The target is a copper chaperone from Cohaesibacter.

Target sequence: MIKLNVQEMACGGCVKSVTEAVKGVDASAEVDASLETGEVKVESGANPEAIRTAIEEAGFPAALA

Starting minibinder sequence: SAELDRMLAELEAMLDKLPGADRLRHILKDLRSLVERQGEIVKRKLKEAESKGDREKVIQLGEKFFKINKEMLEEIRGMIEAAMN

Co-folded model of the target and the binder:
Amino acid sequence: MIKLNVQEMACGGCVKSVTEAVKGVDASAEVDASLETGEVKVESGANPEAIRTAIEEAGFPAALA
Amino acid sequence: SAELDRMLAELEAMLDKLPGADRLRHILKDLRSLVERQGEIVKRKLKEAESKGDREKVIQLGEKFFKINKEMLEEIRGMIEAAMN
């Protein structure tokens, strides 16, 4: 379980964008994002920093929690 | 992109006429920040591109950003219009 704090997820379209970014690293990943808290939980065996970087490259500031 | 900037400005003007829409204003502010950040990412990657193939990948990334952002702005427009009625 990889946990991230992701900023500027304004609406459902942003959750879709973050989800697509994560799946660009690991297509089988499961993503659970909260618009209310900005917390994103990723079920993946991928490198956590690779996941964080992918989210930032989609335009969303992200930090490993 | 000039189209996204125009859409943002139109929605901001609509929200100025709608009292009590602080949540929608916050959403639109965050989306403007996202559009700006994505523009910076695309510009940086274009400067770093060393081949025609790399340049084409960055152009495709920009097109993907534009499509998603346009869809989100249309959704927000619908929410604003519903709140005005």
């Amino acid at each position: 379980m990889i946990k991230l704090n992701v900023q500027e997820m304004a609406c459902g379209g942003c959750v879709k964008s973050v989800t697509e970014a994560v799946k660009g690293v690991d297509a089988s990943a499961e993503v659970d994002a909260s618009l209310e808290t900005g917390e994103v939980k990723v079920e993946s065996g991928a490198n956590p920093e690779a996941i964080r970087t992918a989210i930032e490259e989609a335009g969303f500031p992200a930090a490993l929690a | 992109s000039a189209e996204l900037d125009r859409m943002l400005a139109e929605l901001e003007a609509m929200l100025d006429k709608l009292p009590g829409a602080d949540r929608l204003r916050h959403i639109l502010k965050d989306l403007r920040s996202l559009v700006e950040r994505q523009g910076e990412i695309v510009k940086r990657k274009l400067k770093e591109a060393e081949s025609k193939g790399d340049r084409e990948k960055v152009i495709q990334l920009g097109e993907k950003f534009f499509k998603i952002n346009k869809e989100m702005l249309e959704e927000i427009r619908g929410m604003i219009e519903a709140a005005m009625n």

All structures and binding outcomes described here are predicted by computation, and none has been measured.

## Variant 1: Arg37→Glu

Arg37, on helix 2 of the starting binder, forms a salt bridge with target Glu8, hydrogen-bonds to the backbone of Gly59 and lies against Gly59 and Pro61. With Arg37→Glu, the design ranks far lower than the start, which remains the running best. The variant cannot be placed reliably on the target. Reversing the charge probably turns attraction to Glu8 into repulsion, and glutamate cannot donate the hydrogen bond.

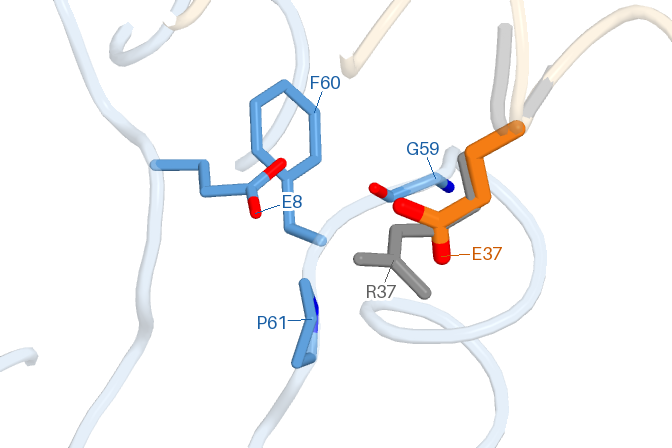
Arg37→Glu is overlaid on the earlier design's pose, with the old side chain in gray, the new one in orange and target Glu8, Gly59, Phe60 and Pro61 in blue. Here and below, any dashes link polar atoms that lie close in one sampled model; the text counts only contacts that most of the models share.

## Variant 2: Leu31→Met/Arg37→Val/Gln38→Ile

Three mutations fall on helix 2. Binder Leu31 has no consistent target contact, Arg37 engages target Glu8, Gly59 and Pro61, and Gln38 hydrogen-bonds to the backbone of target Ala58. The combination ranks much lower than the running best and yields no dependable binding geometry. Valine and isoleucine cannot supply the polar contacts they replace, which is a likely cause, although the three effects are not separated.

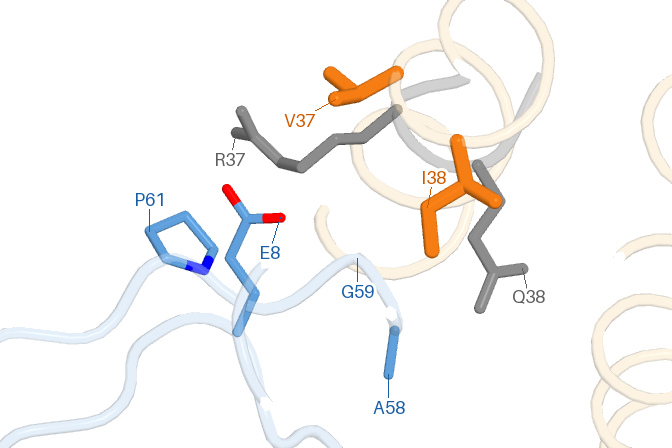
Arg37→Val/Gln38→Ile is superimposed on the earlier design's pose beside target Glu8, Ala58, Gly59 and Pro61.

## Variant 3: Leu34→Arg

Binder Leu34, on helix 2, rests against target Gly59 and Phe60. Arginine at this position ranks lower, so leucine stays. The modelled complex is too uncertain to assign new contacts, but a long, charged side chain is plausibly a poor match for the nonpolar ring of Phe60.

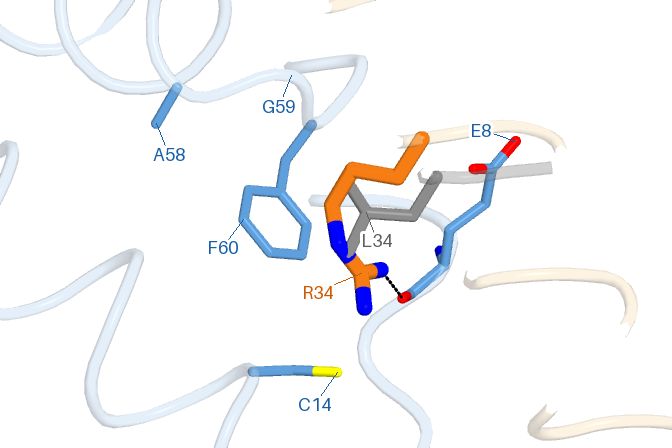
Leu34→Arg is shown with target Glu8, Cys14, Ala58, Gly59 and Phe60.

## Variant 4: Arg37→Ala

This mutation cuts back to a methyl group the binder side chain that reaches target Glu8, Gly59 and Pro61. The result ranks far lower than the start, still the running best, and has no well-defined placement. Because alanine brings no opposing charge, losing the arginine's interactions appears sufficient to weaken predicted binding. The same loss could underlie both earlier variants that replace Arg37.

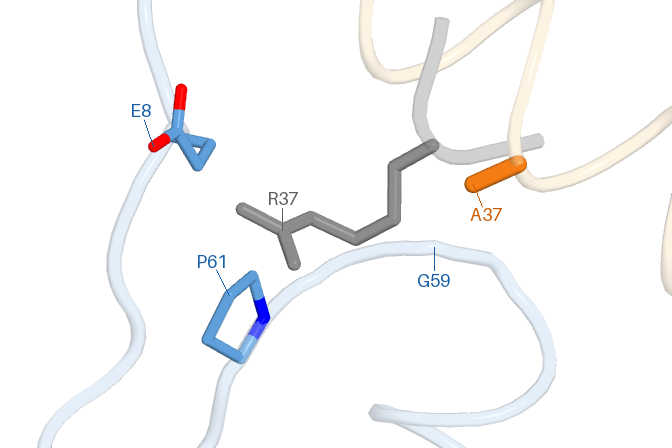
Arg37→Ala appears next to target Glu8, Gly59 and Pro61.

## Variant 5: Leu34→Val

The binder leucine that touches target Gly59 and Phe60 becomes valine, which is also hydrophobic but one carbon smaller. This variant ranks higher and becomes the running best. Val34 keeps the contact with Phe60 and touches target Glu8 in place of Gly59. The more compact side chain may let helix 2 settle more comfortably against the target while still covering the aromatic ring.

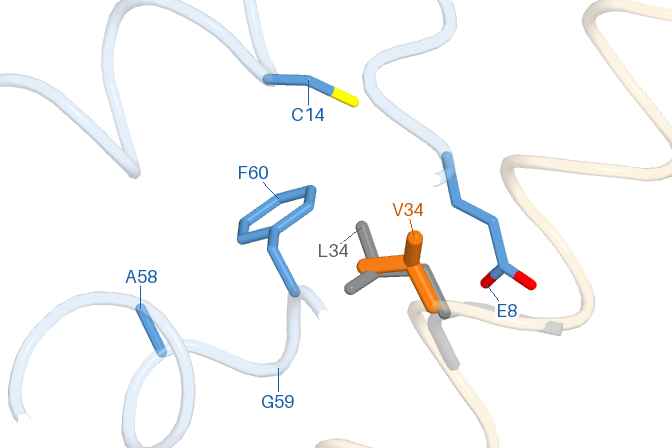
Leu34→Val is drawn among target Glu8, Cys14, Ala58, Gly59 and Phe60.

## Variant 6: Asp30→Pro/Leu31→Ile/Val34→Ala

On helix 2 of the running best, Asp30 lies against target Glu8, Leu31 grazes target Ala10, and Val34 meets target Glu8 and Phe60. Mutated at all three positions, the binder ranks much lower and is set aside. No reliable complex emerges. Proline may distort the helix, and alanine may be too short to cover Phe60, but the loss cannot be assigned to any one mutation.

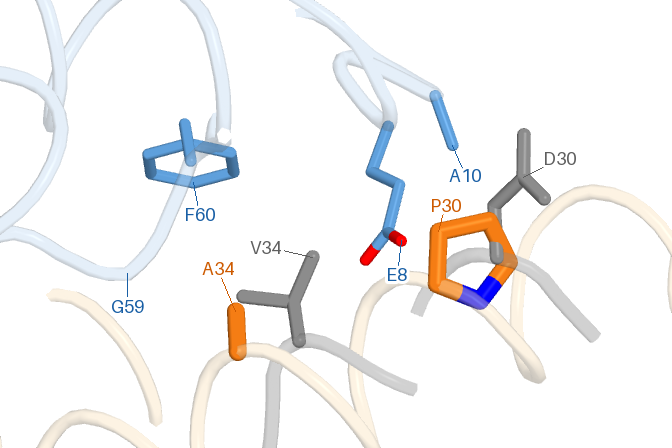
Asp30→Pro/Val34→Ala is shown with target Glu8, Ala10, Gly59 and Phe60.

## Variant 7: Gln38→Arg

Gln38, on binder helix 2, donates a hydrogen bond to the backbone of target Ala58. With arginine in its place the design ranks far higher, and the mutation joins Val34 in the running best. Arg38 preserves that bond and adds one to target Ser17. Elsewhere, binder Leu31 closes onto target Ala10, while binder Glu75 gains a contact with target Cys11 and a hydrogen bond to the Gly12 backbone. Arginine's length and multiple donors probably let it span Ala58 and Ser17, steadying a position in which helices 2 and 3 both engage.

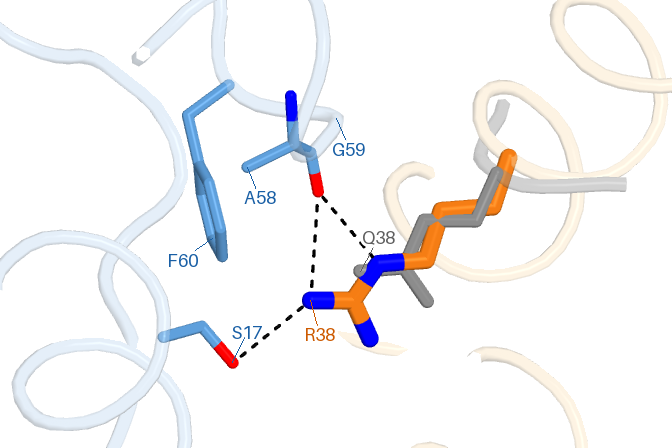
Gln38→Arg is pictured with target Ser17, Ala58, Gly59 and Phe60.

## Variant 8: Val34→Leu

Binder Val34, which contacts target Phe60, reverts to leucine with Arg38 now present. The reversion ranks far lower than the running best, and valine is retained. Leu34 touches Gly59 and Phe60 as before, but binder Asp30 parts from target Glu8 and binder Met72 from target Cys11. These losses suggest that the extra bulk shifts the binder enough to disturb other parts of the interface.

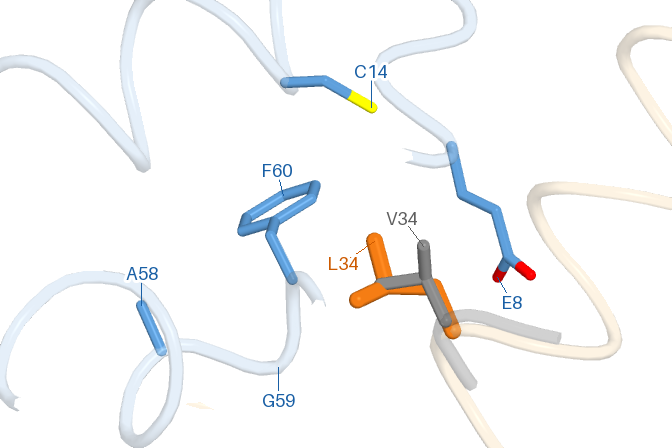
Val34→Leu is shown near target Glu8, Cys14, Ala58, Gly59 and Phe60.

## Variant 9: Glu75→Ile

Glu75, on binder helix 3, sits against target Cys11 and hydrogen-bonds to the backbone of Gly12 and Gly13. Isoleucine here ranks much lower and is not carried forward. The binder's placement becomes uncertain. The two glycines begin a target helix, where exposed backbone NH groups typically favor a carboxylate, and a hydrocarbon side chain would probably leave them without a partner.

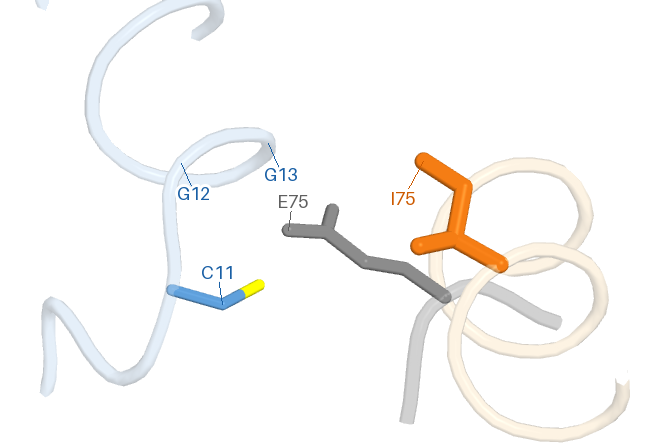
Glu75→Ile appears beside target Cys11, Gly12 and Gly13.

## Variant 10: Ser33→Arg

Ser33, on binder helix 2, makes only marginal contact with target Glu8. The arginine variant ranks higher, giving a running best with Arg33, Val34 and Arg38. The new side chain lies along Glu8 and forms a salt bridge with it. The gain likely comes from bringing a positive charge to an acidic group that the short, neutral serine scarcely reaches.

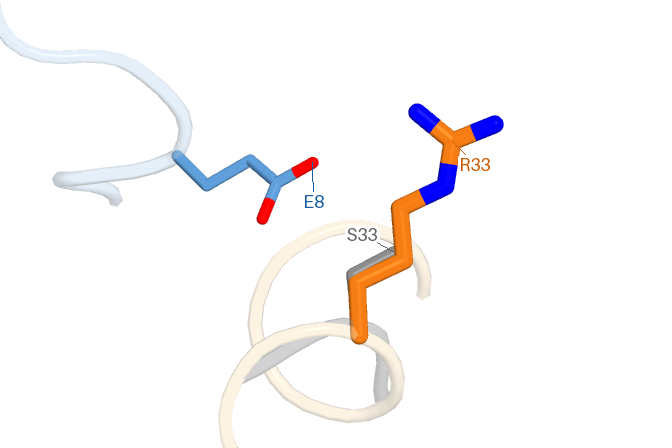
Ser33→Arg is drawn with target Glu8.

## Variant 11: Val34→Tyr

Tyrosine replaces the binder valine that rests on target Phe60. The design ranks far lower, leaving the running best unchanged, and no trustworthy arrangement of the two proteins is found. Although aromatic rings can stack favorably, the space beside Phe60 seems too tight for tyrosine, consistent with valine outranking leucine.

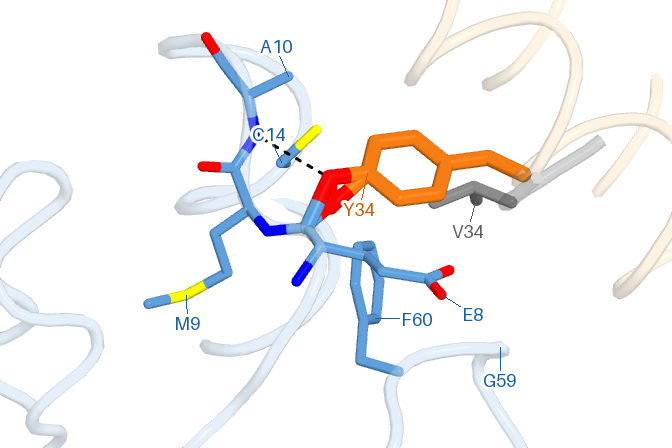
Val34→Tyr is shown among target Glu8, Met9, Ala10, Cys14, Gly59 and Phe60.

## Variant 12: Val34→Leu

Leucine again replaces binder Val34 against target Phe60, this time in the design carrying Arg33. Relative to the running best it ranks much lower, so Val34 stays. Leu34 reaches Gly59 and Phe60, but binder Leu31 loses target Cys11, and binder Glu75 loses its hydrogen bonds to the backbone of target Gly12 and Gly13. The affected contacts differ from those in variant 8, yet both cases suggest that crowding at position 34 loosens the fit around Cys11.

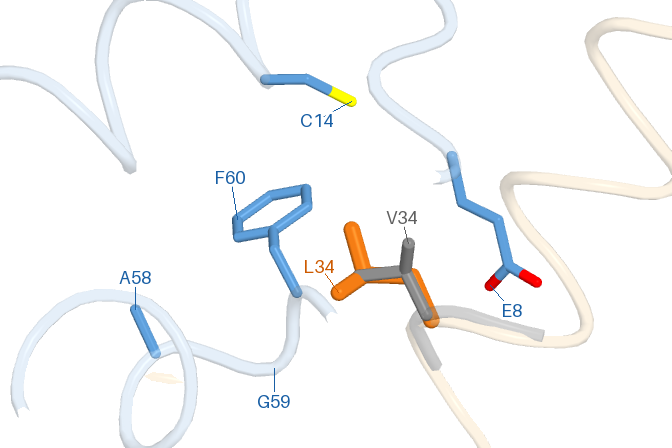
Val34→Leu is pictured beside target Glu8, Cys14, Ala58, Gly59 and Phe60.

## Variant 13: Arg38→Asn/Met72→Gln/Glu75→Arg

Binder Arg38 hydrogen-bonds to target Ser17 and Ala58 and leans on Phe60. On helix 3, Met72 covers target Cys11, Gly13 and Cys14, while binder Glu75 touches Cys11 and bonds to the backbone of Gly12 and Gly13. The triple mutant ranks far lower and is dropped, with no credible bound position. Asparagine probably lacks the reach of arginine, glutamine is more polar than methionine, and arginine cannot accept the bonds that glutamate does. How much each change costs is unresolved.

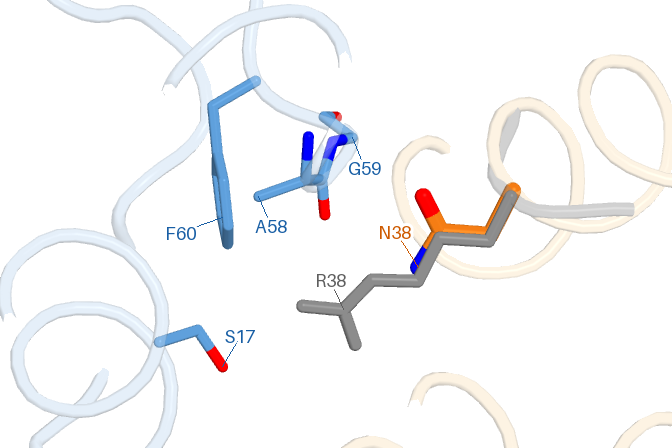
Arg38→Asn is overlaid on the earlier design's pose with target Ser17, Ala58, Gly59 and Phe60.

## Variant 14: Ile41→His

Ile41, further along binder helix 2, lies against target Glu57. With histidine the design ranks much lower, and the running best keeps isoleucine. The prediction does not settle on a bound geometry. A polar ring may fit poorly against the aliphatic part of Glu57, though the isoleucine's contact alone does not explain so large a drop.

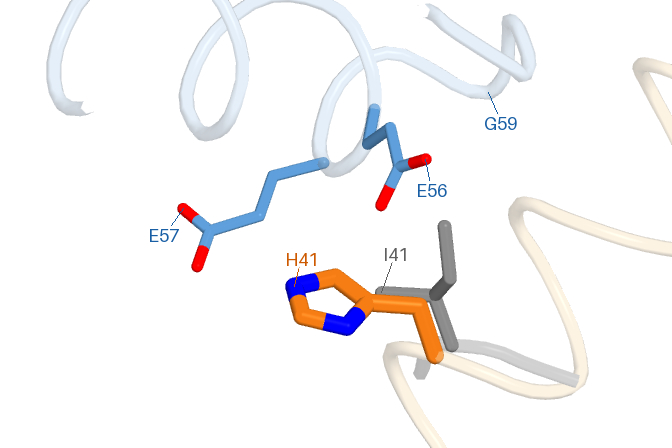
Ile41→His is shown with target Glu56, Glu57 and Gly59.

## Variant 15: Ala13→Glu/Asp22→Gly/Val34→Leu

In the binder, neither Ala13 on helix 1 nor Asp22 on helix 2 makes lasting contact with the target, whereas Val34 touches target Phe60. Together the mutations rank far lower than the running best, and none is kept. Binder Glu13 and Gly22 remain out of steady contact, and Leu34 meets target Gly59 and Phe60. Binder Leu31 separates from target Cys11, and binder Glu75 loses its bond to the target's Gly12 backbone. Variant 12 shows that Val34→Leu alone can cause a large drop, so any effect of the other two is hidden.

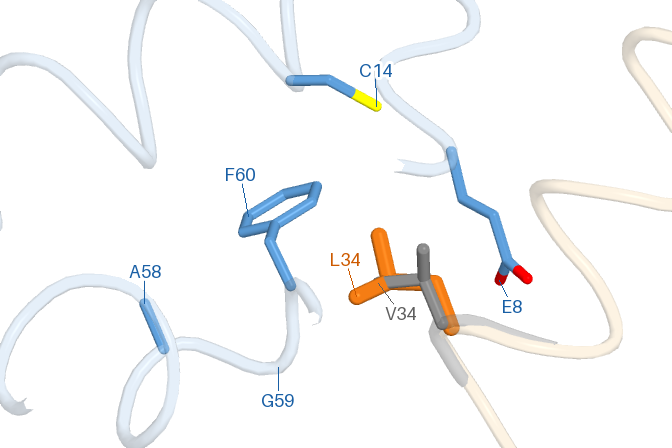
Val34→Leu appears with target Glu8, Cys14, Ala58, Gly59 and Phe60.

## Variant 16: Asp30→Ile/Leu31→Ala/Ile68→Ala

On binder helix 2, Asp30 contacts target Glu8, and Leu31 contacts target Ala10 and Cys11. Ile68, on helix 3, just brushes target Ser17. The variant ranks higher, and all three mutations enter the running best. Ile30 lies against both Glu8 and Ala10, while Ala31 and Ala68 only skim Ala10 and Ser17, respectively. Binder Glu71 gains a salt bridge with target Lys16. Binder Arg33 keeps its salt bridge to Glu8 but loses the close packing, and binder Met72 leaves target Gly13. Exchanging an acid beside Glu8 for a nonpolar group may relieve repulsion, and the alanines may give the helices room to adjust, but no variant tests these mutations singly.

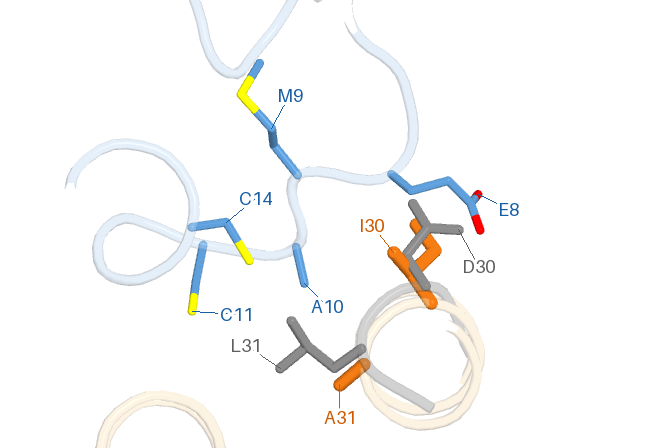
Asp30→Ile/Leu31→Ala is drawn with target Glu8, Met9, Ala10, Cys11 and Cys14.

## Variant 17: Arg38→Gln

Binder Arg38, which hydrogen-bonds to target Ser17 and the Ala58 backbone and rests on Phe60, returns to glutamine. This design ranks far lower than the running best, so arginine stays. Gln38 retains only the bond to Ala58. Together with variant 7, this suggests that the value of arginine lies in its further reach, particularly to Ser17.

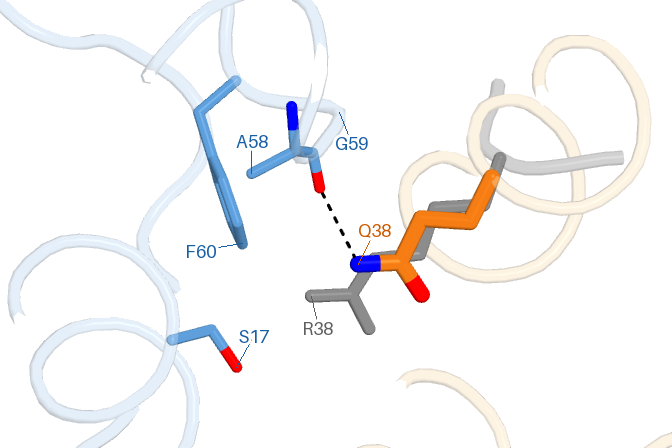
Arg38→Gln is shown beside target Ser17, Ala58, Gly59 and Phe60.

## Final design

The best design overall is variant 16, which ranks far higher than the start and has a confidently predicted interface. It carries Asp30→Ile/Leu31→Ala/Ser33→Arg/Leu34→Val/Gln38→Arg/Ile68→Ala.

Final sequence: SAELDRMLAELEAMLDKLPGADRLRHILKIARRVVERRGEIVKRKLKEAESKGDREKVIQLGEKFFKANKEMLEEIRGMIEAAMN

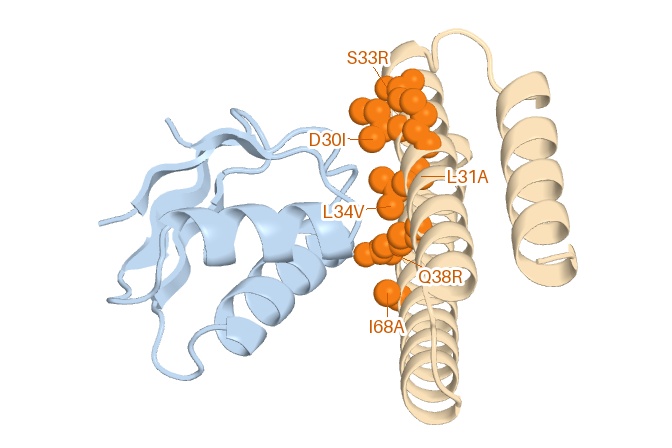
The whole final complex is shown with the target in pale blue, the binder in pale orange and the side chains that differ from the start as orange spheres.

## What the target wants from a binder

The predictions favor arginines on helix 2 surrounding a compact hydrophobic residue. Binder Arg37 links target Glu8 to the Gly59 backbone, and binder Arg38 spans target Ser17 and the Ala58 backbone. Every variant that removes either ranks far lower. Arg33 adds a further charge pairing with Glu8. At position 34, facing target Phe60, valine is preferred, and the larger leucine, tyrosine and arginine are disfavored.

At one end of the interface, the predictions favor isoleucine over histidine at binder position 41, against target Glu57. Binder Arg44 and Lys45 form salt bridges to the same residue, though neither is varied. At the other end, they favor an acceptor such as binder Glu75 for the backbone of target Gly12 and Gly13. Nonpolar side chains cover the nearby surface, with binder Met72 on target Cys11 and Cys14, and binder Ile27 and Ile30 on target Ala10. Their individual contributions are untested, and Ile30, Ala31 and Ala68 are supported only as a set.

The changes to avoid, according to the predictions, are loss of either arginine at 37 or 38, added bulk at 34, histidine at 41, a nonpolar residue such as isoleucine at 75 and, more tentatively, proline within helix 2.